# Substitutions in a minibinder against a Ruminococcus acetyltransferase

The target is a GCN5 family acetyltransferase from Ruminococcus.

Target sequence: MLYRKADISDLSAVSELIASAVEEMERNDIHQWDSIYPADTDLRADIESGTMTVGIKDDDIVVIYVINKIFDEQYRNGNLQYPDSDFRVIHRLCVAPKYQHKGIAKKTLTHIEDELRRNSIDTVRLDVFTKNPFALSLYRSNGYTEVGTAHWRKGSFLLMEKHL

Starting binder: SPRLAELRRLFERLAAEGRVVPQRIRLPSGQELTMYYPVEPDPEIERLREEFYRREIGRSGLTPADRAELMRRFRSR

Predicted complex (target, then binder):
């Protein structure tokens, strides 16, 4: 697995990966994403800001994620255990459907955490849709703890935090 | 607006039934209002929330910054 920063030439492939993931989530009755979010303008902004990473296998983009310091105000509703730490937020960690159930999400999460540790980042934060059992299982089994609840357009999300 | 007031009463009933969660927010002007978020996906609630946001955005007494903030909140995840 090769991880590299996305560049704008990846946008079409990233957009197709997201579209296929939305279809797969819908087949599993997970109504998390739609045409409003994540939009192509969101994906382009992530790429142009240098915050999106792609994972490559057999010349295919098989996973994407975004790392930044951006969090919604609802994170303040949480009981953060490390409020003053140097932190990063994981957004839109997504494995292409045809590569799912092969441990790529966990491998990618390990890669992210190892890179953040090398850069002396103390804390990882994220939110998880409560109706997405795969994402819940991933983060719970990898040491993320629930620090609160957020409510957005698609429903309830758990706010999660991990000290690295 | 009579319809906006009716929607607020409907959302308060849905909140009492545990189907939405009220959240108090403060707009850039300092005005406060209650927004209603679904506990789980519900097409009828999503349609009602769309009407509620549209009418809130269009009401008198909001600044352009207030309206922009409401639109941002409506179009987020």
């Amino acid at each position: 697995m090769l991880y590299r920063k996305a560049d704008i030439s990846d946008l079409s492939a990233v957009s197709e990966l997201i579209a296929s993931a939305v279809e797969e989530m819908e087949r599993n009755d997970i109504h998390q994403w739609d045409s409003i979010y994540p939009a192509d303008t969101d994906l382009r902004a992530d790429i142009e800001s240098g915050t999106m990473t792609v994972g490559i296998k057999d010349d295919d983009i098989v996973v994407i994620y975004v790392i930044n310091k951006i969090f919604d105000e609802q994170y303040r509703n949480g009981n953060l255990q490390y409020p003053d730490s140097d932190f990063r937020v994981i957004h839109r960690l997504c494995v292409a459907p045809k590569y799912q159930h092969k441990g790529i999400a966990k491998k990618t999460l390990t890669h992210i955490e190892d890179e953040l540790r090398r850069n002396s980042i103390d804390t990882v934060r994220l939110d998880v849709f409560t109706k997405n059992p795969f994402a819940l299982s991933l983060y719970r089994s990898n040491g993320y703890t629930e620090v609160g609840t957020a409510h957005w357009r698609k429903g309830s999300f758990l706010l999660m935090e991990k000290h690295l | 607006s009579p319809r906006l007031a009716e929607l607020r009463r409907l959302f308060e009933r849905l909140a009492a039934e545990g189907r939405v969660v009220p959240q108090r927010i403060r707009l850039p002007s300092g005005q406060e209002l209650t927004m209603y978020y679904p506990v789980e996906p519900d097409p009828e609630i999503e349609r009602l929330r769309e009407e509620f946001y549209r009418r809130e955005i269009g009401r008198s007494g909001l600044t352009p910054a207030d309206r922009a903030e409401l639109m941002r909140r409506f179009r987020s995840r």

Every structure and binding outcome here is a computed prediction, not a measurement.

1. The starting binder is the initial reference. This variant puts phenylalanine in place of Val21, which rests against target His151, and alanine in place of Glu40, which forms a salt bridge with target Lys131. Interaction with the target is predicted to be disfavored. No reliable bound structure emerges. Alanine cannot pair with lysine, and the larger ring may fit poorly, but either could be responsible.

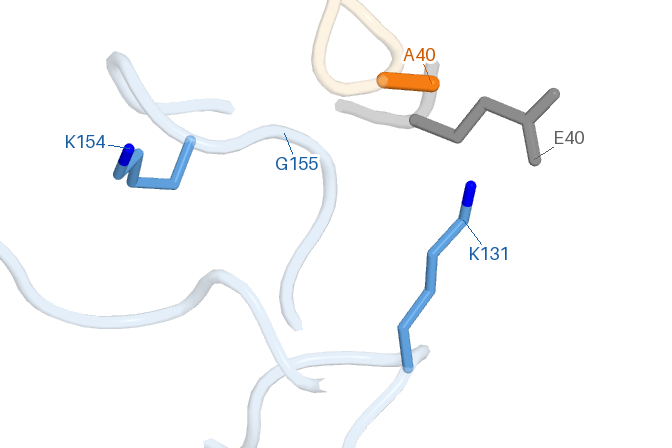
Alanine in place of Glu40 near target Lys131, Lys154 and Gly155, with the old side chain gray, the new one orange and target residues blue. Throughout, dashed lines are the polar contacts of just the one model drawn; the description keeps to bonds found in a majority of the models.

2. Alanine takes the place of Glu46, which pairs with target Arg153 but also lies near the like-charged Asp34. Glutamate replaces Arg72, which has no stable contact. The complex is expected to form about as readily, and the reference stays. Neither new residue engages the target, so losing an attraction and a repulsion together may roughly cancel.

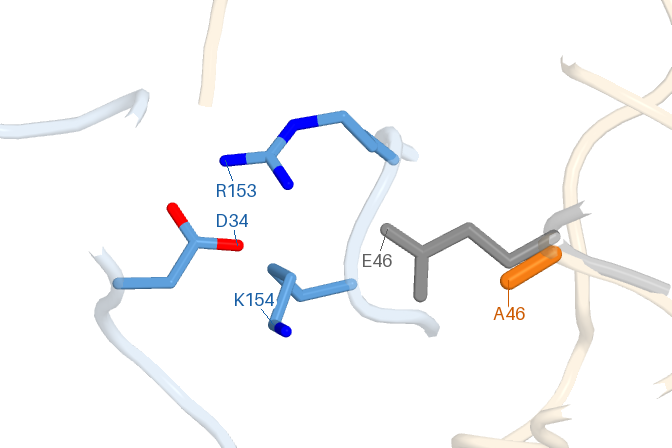
Alanine in place of Glu46, with target Asp34, Arg153 and Lys154.

3. Valine replaces Ile25, a strand residue that grazes target Glu73, and aspartate replaces the noncontacting Arg72. In the model, the pair likely disfavors complex formation. The binder's placement becomes uncertain, which such sparse contacts do not explain. A smaller strand residue or aspartate's poor fit to helices might unsettle the binder's own fold.

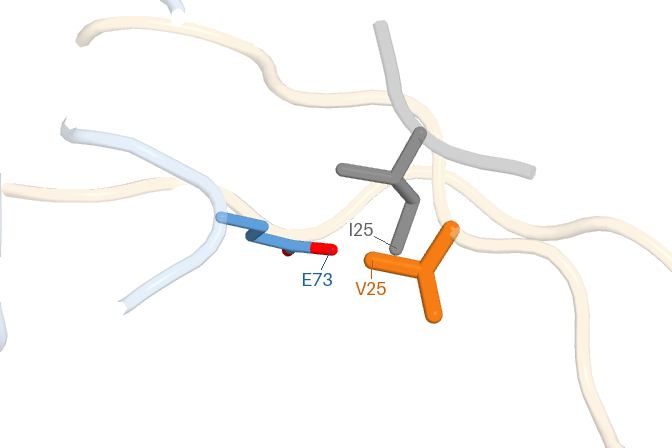
Valine in place of Ile25, beside target Glu73.

4. Proline goes in place of Val39, whose backbone hydrogen bonds to target Ser156, and leucine in place of Glu40, the partner of target Lys131. The predicted effect on binding is unfavorable. The model finds no dependable docking. Proline has no backbone NH to donate and leucine has no charge, so either could undo this loop's polar attachments.

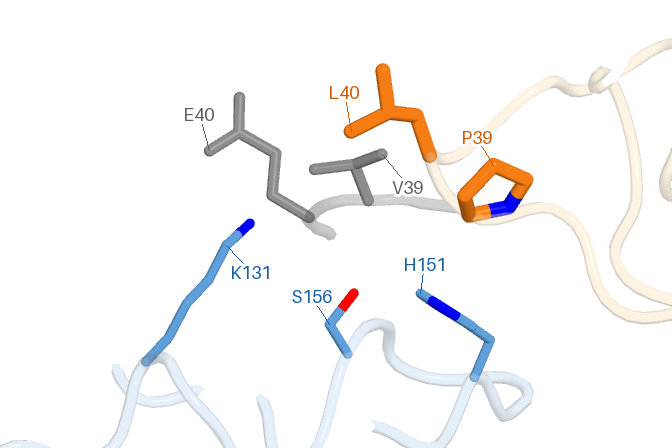
Proline in place of Val39 and leucine in place of Glu40, with target Lys131, His151 and Ser156.

5. This variant has leucine in place of Val39, the link to target Ser156, and tryptophan in place of Arg77. That terminal arginine lies against target Tyr37 and Trp152, pairs with Asp127 and bonds backbone to backbone with Arg153. Interaction is predicted to be disfavored. No convincing complex results, perhaps because a rigid, neutral ring cannot replace a flexible chain that reaches an acid.

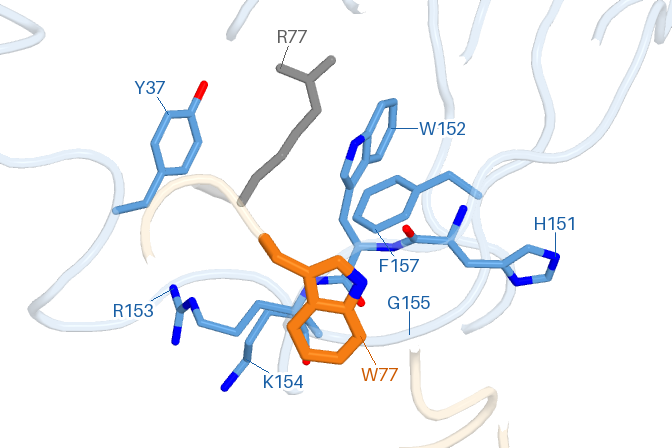
Tryptophan in place of Arg77, overlaid on the reference pose, with target Tyr37, His151 through Gly155, and Phe157.

6. Histidine replaces Gln23, which touches and hydrogen bonds to target Gln74, and tyrosine replaces Phe74, which brushes target Arg153. The complex is expected to form more readily, and this variant becomes the reference. His23 now hydrogen bonds to target Glu73 and packs against both Glu73 and Gln74, while binder Tyr74 still only brushes Arg153. A polar ring plausibly suits this acid and amide patch, though the credit cannot be divided between the substitutions.

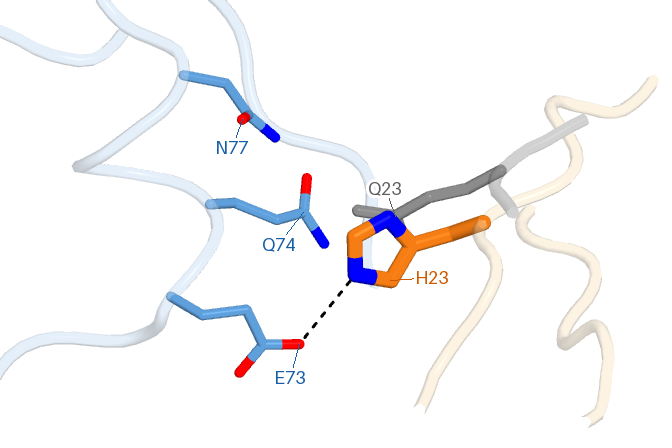
Histidine in place of Gln23, with target Glu73, Gln74 and Asn77.

7. Phenylalanine goes in place of binder Tyr37, which sits against target His151 and Trp152, and glutamate in place of Arg75, which leans on target Ile36. The prediction is that this strongly disfavors complex formation. No trustworthy pose remains. The missing hydroxyl may matter, or the new negative charge may be unwelcome on a target surface with several acids.

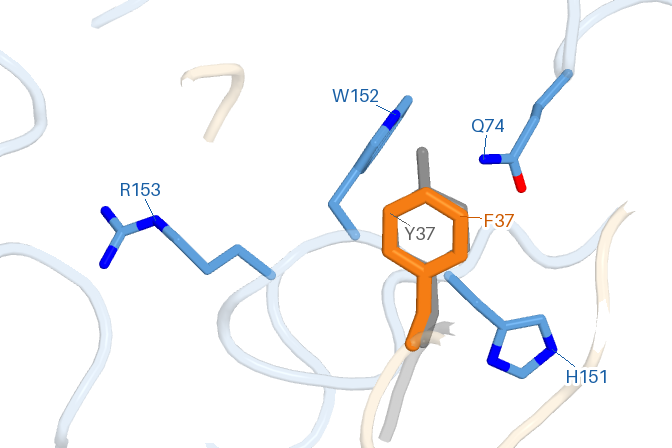
Phenylalanine in place of binder Tyr37, with target Gln74, His151, Trp152 and Arg153.

8. Methionine replaces Phe52, which makes no lasting target contact, and glutamine replaces Ser76, which has a backbone hydrogen bond to target Arg153. The computed effect on binding is strongly favorable, making this the new reference. Gln76 keeps that bond, adds one to target Asp72 and packs against Trp152. Its longer reach seems the likeliest explanation, although Met52, still clear of the target, could help indirectly.

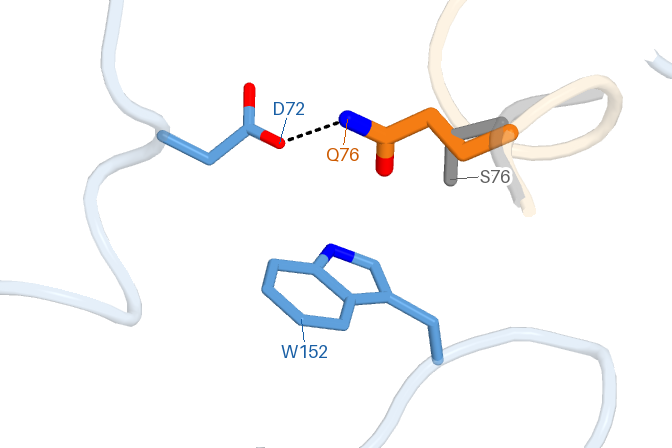
Glutamine in place of Ser76, with target Asp72 and Trp152.

9. Serine takes the place of Pro38, which presses against target Arg153, and lysine that of Arg73, which forms a salt bridge with target Glu73. Interaction is predicted to be disfavored. Yet Lys73 keeps the bridge, Ser38 hydrogen bonds to the backbone of target Trp152 and Arg153, and binder Glu46 and Arg49 gain contacts. Proline's packing and rigidity may be worth more than these additions.

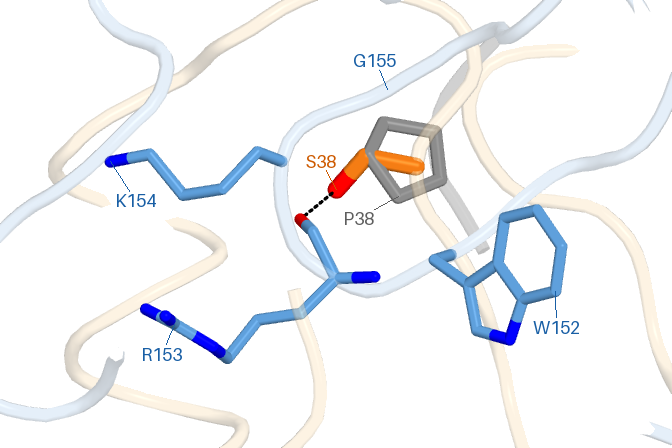
Serine in place of Pro38, with target Trp152, Arg153, Lys154 and Gly155.

10. Aspartate replaces Glu46, now paired with target Lys154, and asparagine replaces Arg73, the partner of target Glu73. The complex is expected to form much less readily. The model cannot settle on a bound arrangement. Since an earlier variant tolerated alanine at 46, the lost positive charge at 73 is the stronger suspect, though that test used a different reference.

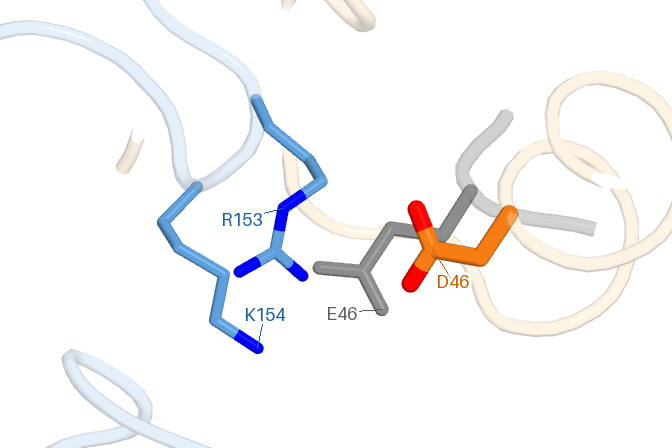
Aspartate in place of Glu46, with target Arg153 and Lys154.

11. Phenylalanine again replaces Val21, beside target His151, this time with alanine in place of Pro38, beside target Arg153. In the model, the combination strongly disfavors complex formation. Phe21 still packs on His151, but Ala38 leaves Arg153 and only skims Gly155. That points to the lost proline, although Phe21 has now appeared twice in poorer variants and may share the blame.

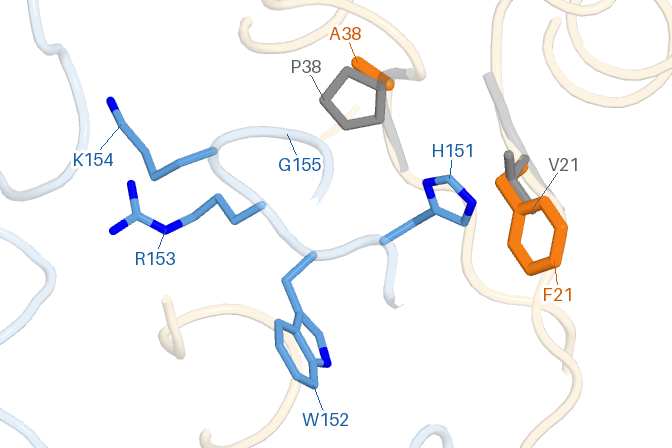
Alanine in place of Pro38 and phenylalanine in place of Val21, with target His151 through Gly155.

12. Isoleucine goes in place of binder Tyr37, the neighbor of target His151 and Trp152, and tryptophan in place of Arg77. In this reference the arginine pairs with target Asp72 and Asp127, bonds to the Arg153 backbone and lies among Tyr37, Trp152 and Phe157. The predicted effect is strongly unfavorable. No credible docking survives, plausibly because both a flat aromatic face and a well-placed charge are gone.

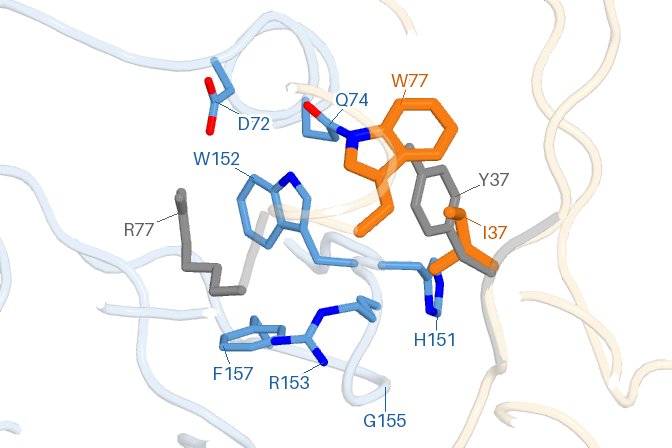
Tryptophan in place of Arg77 and isoleucine in place of binder Tyr37, overlaid on the reference pose, with target Asp72, Gln74, His151, Trp152, Arg153, Gly155 and Phe157.

13. Phenylalanine returns in place of binder Tyr74, which lightly touches target Arg153, and glutamine replaces Arg77, the partner of target Asp72 and Asp127. Interaction is predicted to be disfavored. Gln77 keeps the aromatic packing and hydrogen bonds to Asp127 and the backbone of Arg153 and Lys154, while Phe74 grazes Ile36 and Arg153. Glutamine appears to fit, but its lack of salt bridges probably costs something, as might the lost hydroxyl at 74.

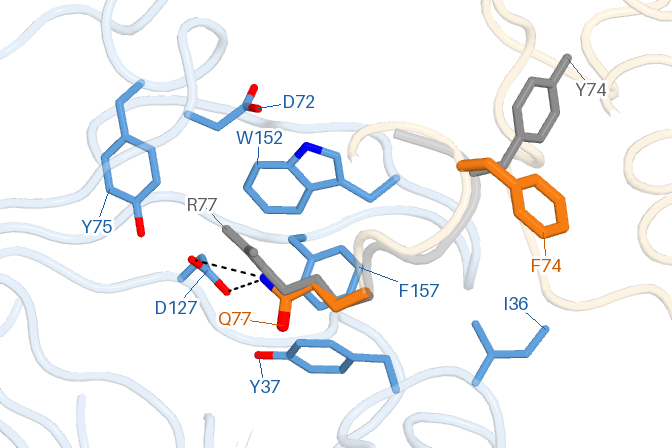
Glutamine in place of Arg77 and phenylalanine in place of binder Tyr74, with target Ile36, Tyr37, Asp72, Tyr75, Asp127, Trp152 and Phe157.

14. Leucine replaces Val39, whose backbone bonds to target Ser156, and valine replaces Arg77 in its acidic, aromatic pocket. The complex is expected to form much less readily. The pose is no longer reliable. Valine seems too short and nonpolar to reach the aspartates, though Leu39 has never been tested alone and may also contribute.

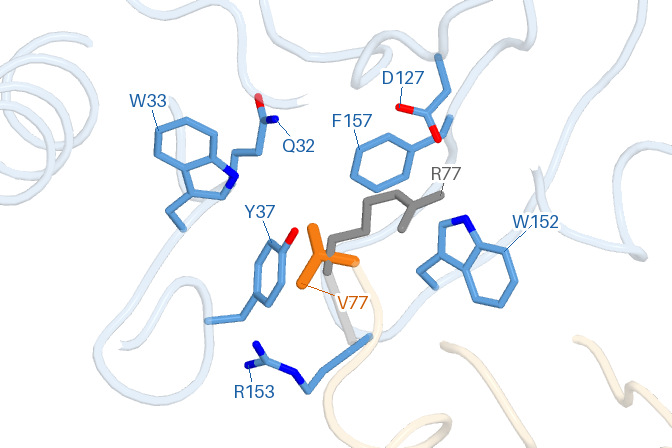
Valine in place of Arg77, with target Gln32, Trp33, Tyr37, Asp127, Trp152, Arg153 and Phe157.

15. Methionine goes in place of Arg49, which just reaches target Arg153, and leucine in place of Ser60, a loop residue with no steady contact. In the model, this likely favors complex formation, and both substitutions are kept. Met49 and binder Tyr74 now pack against Arg153, and Arg75 bonds to the target Ile36 backbone. Gln76 and Arg77 give up some backbone bonding to Arg153, and Arg77 leaves target Tyr37. A neutral chain probably suits Arg153 better than another positive charge, though an indirect effect of Leu60 is possible.

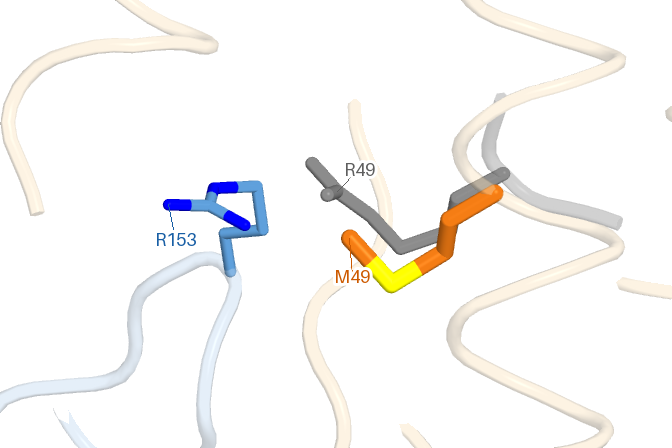
Methionine in place of Arg49, beside target Arg153.

The best design overall is variant 15, which carries His23, Met49, Met52, Leu60, Tyr74 and Gln76. Its modelled interface is confident, and it is predicted to bind far better than the starting binder.

Final binder: SPRLAELRRLFERLAAEGRVVPHRIRLPSGQELTMYYPVEPDPEIERLMEEMYRREIGRLGLTPADRAELMRRYRQR

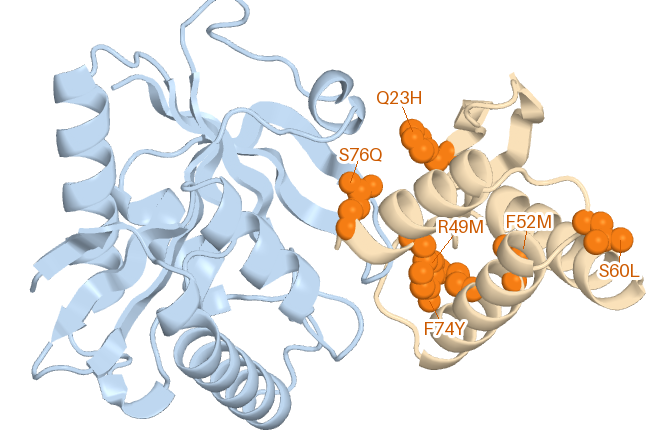
The final complex, with the target pale blue, the binder pale orange and side chains that differ from the start as orange spheres.

The predictions favor a binder that wraps the target's His151 to Phe157 stretch, although paired substitutions leave each position's share uncertain. Compact Val21 and aromatic Tyr37 cover target His151, with Tyr37 also meeting Trp152. Target Arg153 appears to prefer neutral packing partners, supplied by binder Tyr37, Pro38, Met49 and Tyr74. In the binder's loop, the Val39 backbone bonds to target Ser156 and an acid at 40 pairs with Lys131.

The target's acids call for hydrogen bond donors and positive charge: binder His23 and Arg73 for Glu73, Gln76 for Asp72, and Arg77 for Asp127. Binder Arg75 rests on target Ile36, while Glu46 seems more dispensable despite its salt bridges. The models argue against replacing binder Arg77, Tyr37 or Pro38, enlarging Val21, altering Val39 or Glu40, or removing the positive charge at 73 or 75.